Q: The target is a response regulator from Burkholderiales genera incertae sedis.

Target sequence: MRILIVDDDADAARGLADLLLFYGHQALVAHSATEGLRLGEVLRPEVVITDIGMPGVSGLEAARLFRQTGWGSHARLIALTGWPAARAHARILKAGFFAHLRKPVEIAELLLALPTQDTGWGVPAGQAAEAPNASCAGG

Starting minibinder: SGRLERLFRALERIGSPEEIEAYIENLERTRRFLERMVEEVDSEEVREQLRDVLAFIRYLRRQGYPVA

Computed backbone of the complex, before any changes:
Amino acid sequence: MRILIVDDDADAARGLADLLLFYGHQALVAHSATEGLRLGEVLRPEVVITDIGMPGVSGLEAARLFRQTGWGSHARLIALTGWPAARAHARILKAGFFAHLRKPVEIAELLLALPTQDTGWGVPAGQAAEAPNASCAGG
Amino acid sequence: SGRLERLFRALERIGSPEEIEAYIENLERTRRFLERMVEEVDSEEVREQLRDVLAFIRYLRRQGYPVA
């Protein structure tokens, strides 16, 4: 499936993209909200993965901007966070994220947070099903 | 490209021929996708992604895999 990763940490973002490629997904990386908007217009991602652990709320602002687009209103938003902050959890969900995952990202948790997918190998197709808001609460 | 090579070597050891073929088909599809994206957006990151995928495809061809 088509995935947009928005993270200003180029090495971490590319590593995640390579891993998603290995599991049969097509991931592009953007390093800012502006770049994310441009790539999203052409990519039309089904999933947007946004790092929100940056100073301030720039990842949350990026999500708001994406929601204002035609493609972004239909994409599943997944937040990445550096801390398991209970107070941030409510803000993340209020901002419209489907799920949030703790960094460093475990691939199994990420795959479970994606929409139903056609698996080529390694992960049975049914493992992520039926979890529209079961998100990081289930781990 | 080292990450993709390490992941693929693991697949080689335990994967079925069908799983390896499916991965190669996904990789070919990804190459075509990235080739289209570099024409449609001005992004050095997308260009680097394409370069890494092309290098990995060359690696697979040297290993004897028929990658289109």

All structures and binding effects here are computed, not measured.

The first mutant is R3K/E48K. Binder R3 lies against target G15 and forms a salt bridge with D18, while binder E48 pairs with target R14. What happens?

A: Predicted binding is essentially unchanged, so the start remains the incumbent. K3 touches target G15, D18 and L19, but both salt bridges disappear, suggesting they are dispensable here.

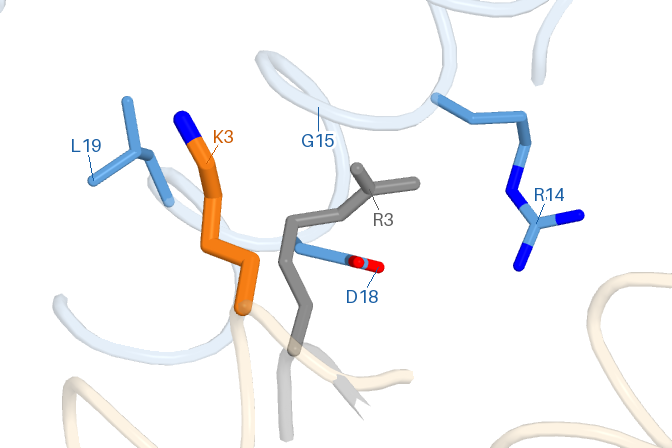
R3K near target G15, D18 and L19, with the old side chain gray, the new orange and target residues blue. Each close-up shows one of several predicted models, with close polar atoms joined by dashes; only those that persist from model to model count as bonds in the text.

Q: And Y23E/F33Y? Y23 rests on target F22, and F33 on target Q26, L28 and L43.

A: The pair is predicted to weaken binding. E23 still meets target F22, but Y33 loses target L28. Added polarity may suit these greasy patches poorly.

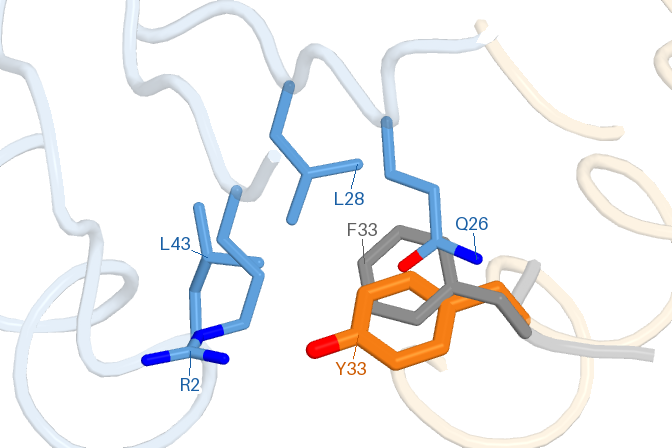
F33Y beside target Q26, L28 and L43.

Q: F33K/E45K changes that phenylalanine along with E45, which pairs with target R14 and contacts V29 and H31. How does it fare?

A: The calculation strongly disfavors it and finds no reliable pose. Plausibly, one lysine puts charge on a hydrophobic patch while the other repels target R14.

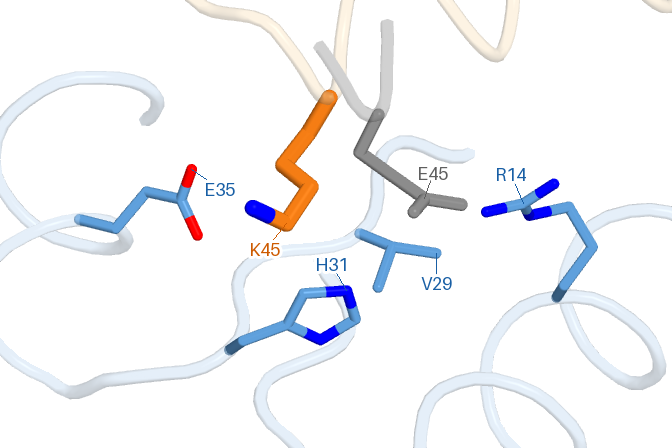
E45K near target R14, V29 and H31.

Q: What about Q49W/D52W? Q49 touches target R14 and L28 and hydrogen-bonds to A27's backbone; binder D52 pairs with R14.

A: By the model, this mutant is far less likely to bind. Its placement is uncertain, perhaps because two bulky rings cannot replace those polar contacts.

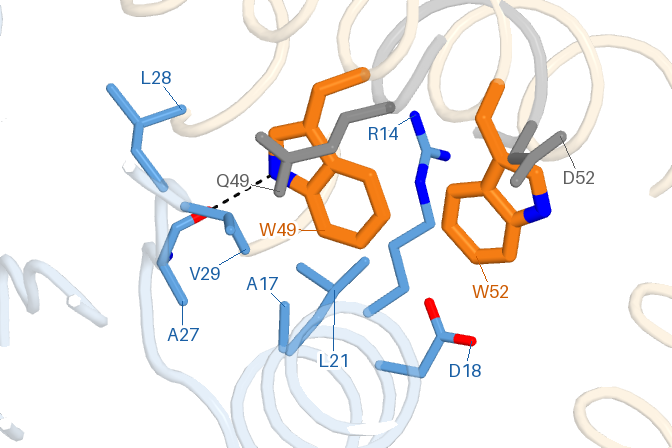
Q49W/D52W near target R14, A27 and L28.

Q: E48D/D52E changes the lengths of two acids paired with target R14. Does that matter?

A: Predicted binding holds level. D48 only grazes R14, while E52 keeps its bridge but approaches the like-charged target D18. Again, the bridge from 48 seems optional.

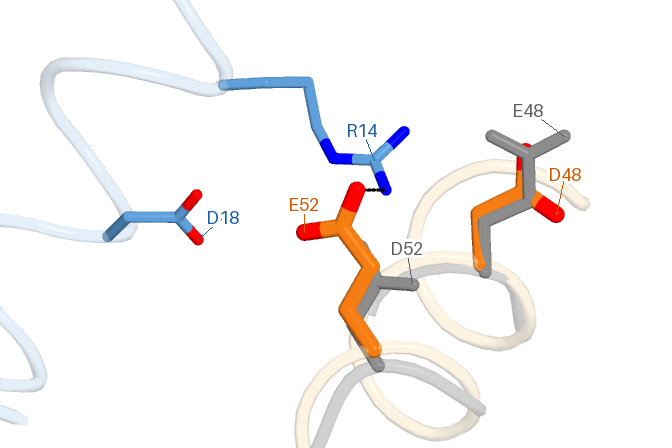
E48D/D52E beside target R14 and D18.

Q: In R3S/L4I/V46S/Q49L, the first two positions cover target G15, D18 and L21, and the other two share target L28. The result?

A: These edits are predicted to diminish binding, and no dependable pose emerges. Leucine cannot make Q49's side-chain hydrogen bond, though any of the four could be responsible.

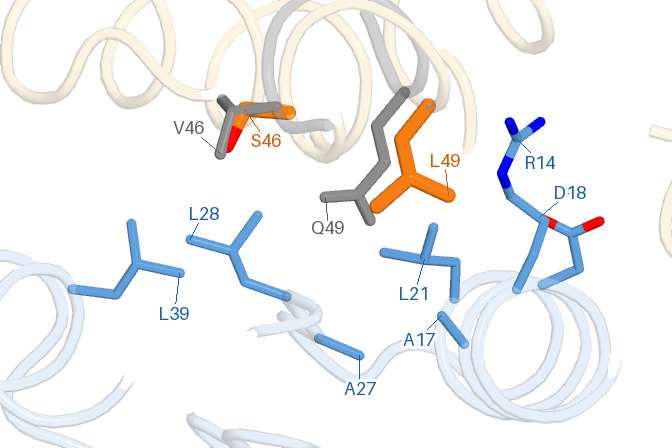
V46S/Q49L near target R14, A27 and L28.

Q: How about L11Y/M37I? L11 touches target F22, and M37 spans target L28, V42 and L43.

A: The calculation has no clear preference. Y11 keeps its partner, and I37 loses target L43. Binder N26 gains hydrogen bonds to the target backbone at L21 and H25, possibly compensating.

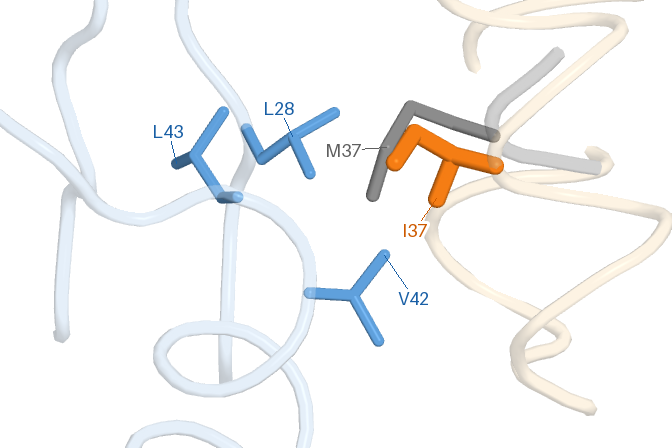
M37I beside target L28, V42 and L43.

Q: R3Y/T30M replaces the arginine paired with target D18 and a threonine resting on target L21. What follows?

A: It is predicted to boost binding greatly and becomes the incumbent. Y3 meets target R14 and hydrogen-bonds to D18, while M30 reaches target Q26 as well as L21. The longer methionine may fill that space better, but neither edit is tested alone.

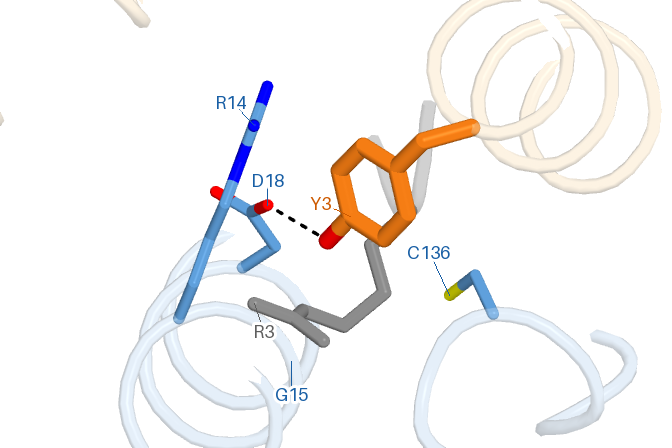
R3Y near target R14, G15 and D18, with the old binder overlaid on the new pose.

Q: From there, what of Y3L/Q49N? Y3 contacts target R14 and D18, and Q49 now bonds to the target backbone at A27 and V29.

A: Much weaker binding is predicted. The binder shifts, with L3 on target D18, L21 and F22, and N49 bonding to D18. The shorter amide probably cannot reach the strand.

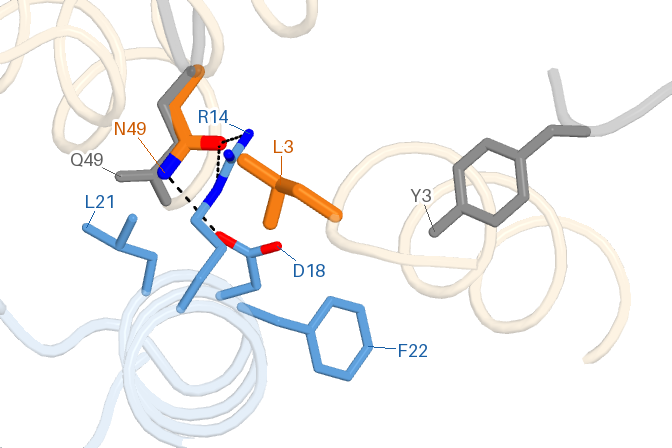
Y3L/Q49N near target D18, L21 and F22, with the old binder overlaid on the new pose.

Q: And E19V/Q49V? E19 has no lasting target contact, while Q49 holds that strand.

A: This pair is heavily disfavored by the calculation, with no trustworthy pose. Valine's side chain cannot hydrogen-bond, making position 49 the likelier cause.

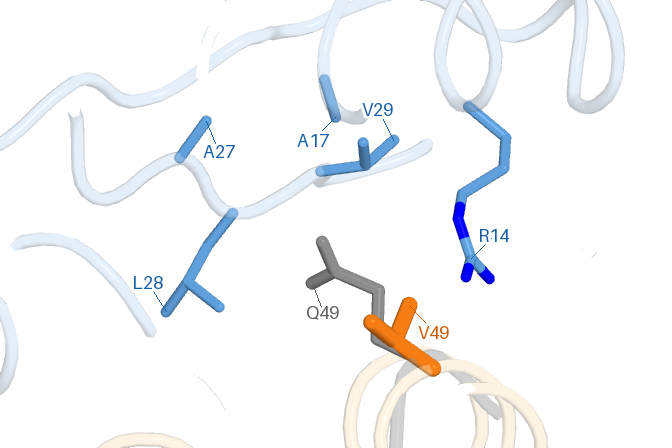
Q49V beside target A27, L28 and V29.

Q: R6K/N26S/E45L/Q49K also changes N26, on target L21, and E45, on target H31 and E35. R6 has no regular partner. What is expected?

A: It is predicted to bind far more weakly, and its contacts are unresolved. Losing the hydrogen bonds from E45 and Q49 to the target backbone could explain that.

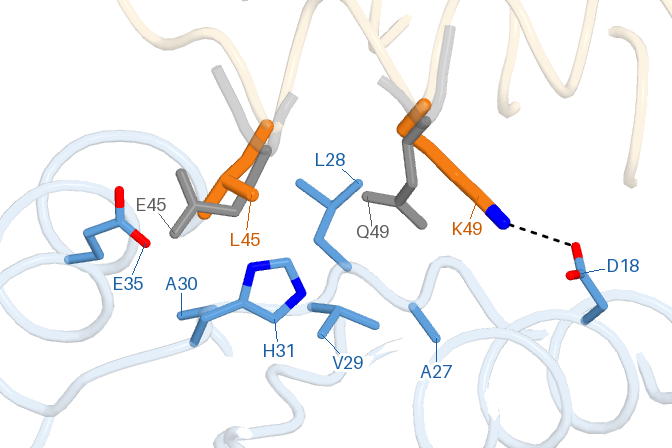
E45L/Q49K near target A27, V29, H31 and E35.

Q: What does S43W/E48Y do? S43 only brushes target E35 and L39, and E48 skims target H31.

A: It sharply diminishes predicted binding. No clear pose remains to show why, though these margins may lack room for large rings.

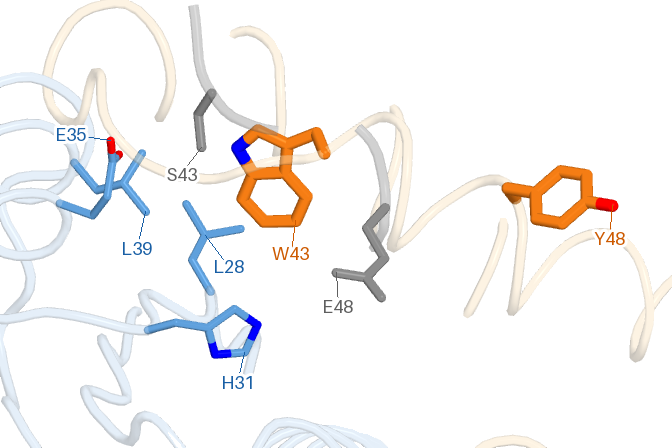
S43W/E48Y near target H31, E35 and L39, with the mutant overlaid on the earlier pose.

Q: In Y23F/D42Y, Y23 lies on target L21 and F22, and D42 has a backbone hydrogen bond with target R38. How does that compare?

A: The calculation favors it, making it the incumbent. F23 stays on target F22 and Y42 keeps the backbone bond, while binder Y3 moves to target G15 and L19. Dropping the hydroxyl at 23 may suit the nonpolar patch, but the contacts give no clear explanation.

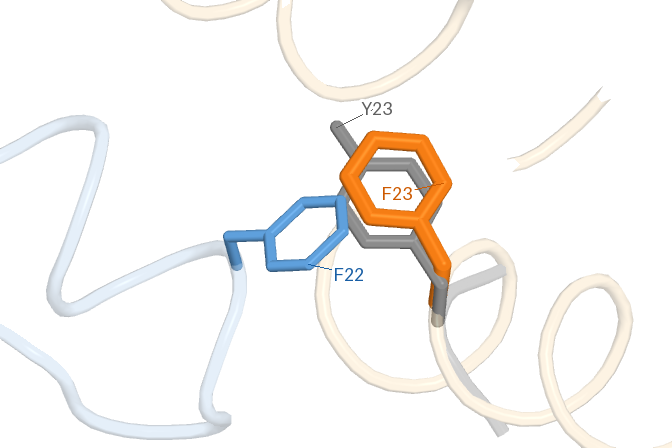
Y23F beside target F22, with the old binder overlaid on the new pose.

Q: And M30I/R32S? M30 spans target L21 and Q26, while R32 makes no persistent contact.

A: Binding becomes much less likely, by the model, and the pose is uncertain. Shorter, branched isoleucine may lack methionine's reach.

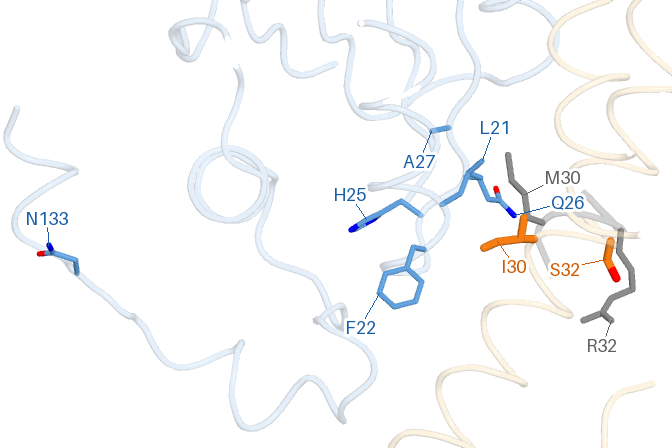
M30I/R32S near target L21, H25 and Q26.

Q: L7A/F8M/F23L/F33M alters three residues around target F22, with L7 also on target L19, plus the ring on target Q26, L28 and L43. What happens?

A: The set is predicted to weaken binding. L23 and M33 keep their partners, but A7 hardly reaches target F22 and M8 has no stable contact. Thinner coverage of F22 is a plausible cost.

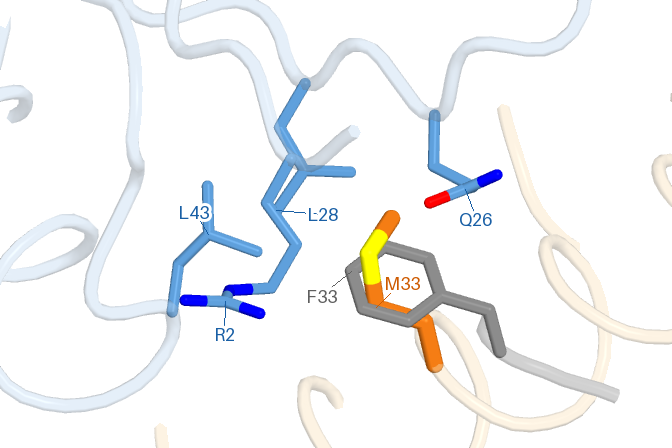
F33M beside target Q26, L28 and L43.

Q: What about Y3V/L4F? Y3 sits on target G15 and L19, and L4 on target D18.

A: The calculation disfavors it by a wide margin and cannot place it reliably. Valine may be too short, or phenylalanine may crowd the target helix.

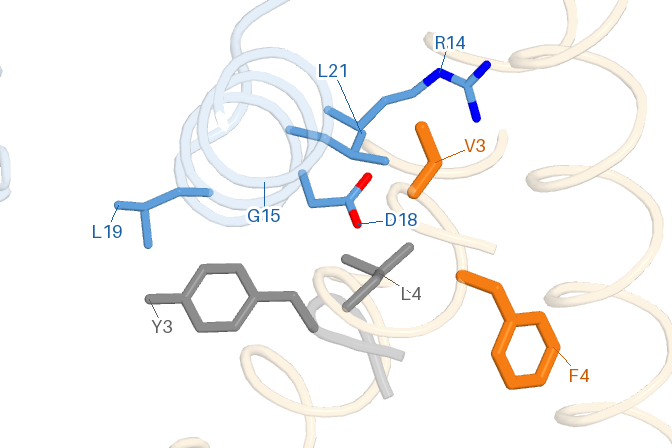
Y3V/L4F near target G15, D18 and L19, with the mutant overlaid on the earlier pose.

Q: Consider L11M/R29S/V41W/V46F. L11 touches target F22, R29 grazes target G24 and Q26, and the valines cover target L28, L39 and V42.

A: This mutant is predicted to bind much more weakly, without a settled pose. Large aromatics replacing the small valines could force the surfaces apart.

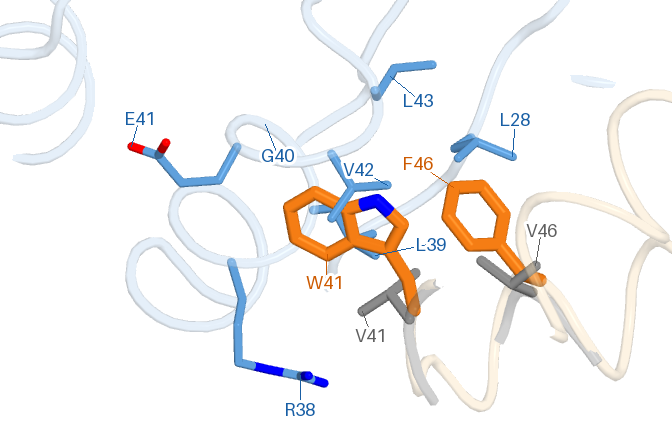
V41W/V46F near target L28, L39 and V42, with the mutant overlaid on the earlier pose.

Q: Y3R/E18R/F33L/M37V restores arginine beside target G15 and shrinks two residues that share target L28 and L43. Binder E18 has no consistent contact. The outcome?

A: It is predicted to strengthen binding and takes over as incumbent. R3 regains its salt bridge with target D18, L33 keeps target Q26 and L43, and V37 keeps target L28. Binder F8 and F23 gain contact with target F22 and L21, respectively. The bridge or closer seating on that helix may help, but no edit is isolated.

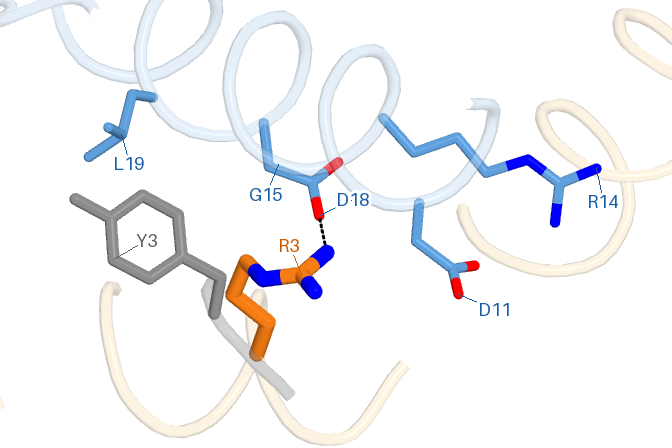
Y3R near target R14, G15, D18 and L19.

Q: F23Y/M30T/L33F/V37M restores starting residues at positions now covering target L21, F22, Q26, L28 and L43. How does it fare?

A: The reversal is predicted to diminish binding greatly. F33 and M37 recover their broader contacts and T30 hydrogen-bonds to target Q26, but Y23 leaves target L21, F8 leaves target F22, and N26 loses its bond to target H25. These four positions together appear to matter for seating the binder.

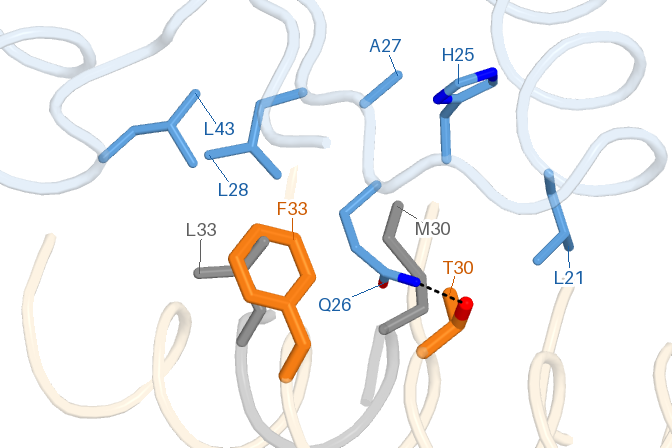
M30T/L33F near target L21, Q26, L28 and L43.

Q: Which design comes out best overall?

A: The incumbent, carrying E18R/Y23F/T30M/F33L/M37V/D42Y, which is predicted to bind far more tightly than the start.

Final sequence: SGRLERLFRALERIGSPREIEAFIENLERMRRLLERVVEEVYSEEVREQLRDVLAFIRYLRRQGYPVA

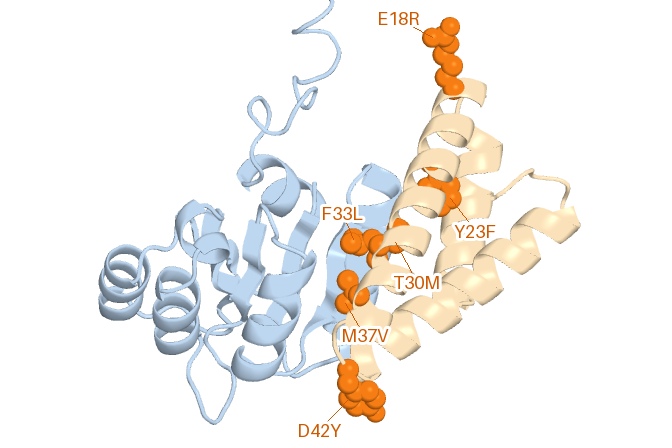
The final complex, with the target pale blue, the binder pale orange and side chains that differ from the start as orange spheres.

Q: So what does this target want from a binder?

A: The predictions favor hydrophobic cover over target L19, L21 and F22, supplied by binder L7, F8, L11 and F23, with a long, flexible M30 reaching target L21 and Q26. Around target L28, L39, V42 and L43, they favor modest aliphatic side chains: binder L33, V37, V41 and V46.

Among polar contacts, the favored design uses binder N26 and Q49 to hydrogen-bond to the target backbone. Every mutant replacing Q49 is disfavored, although each carries other edits. Binder R3 and E45 pair with target D18 and R14, but position 3 also accommodates lysine or tyrosine.

The predictions argue against short, branched residues at 30, added polarity at 23 and 33, reduced cover over target F22, and bulky aromatics at binder 41, 43, 46 or 49, all inferred from edits made in combination.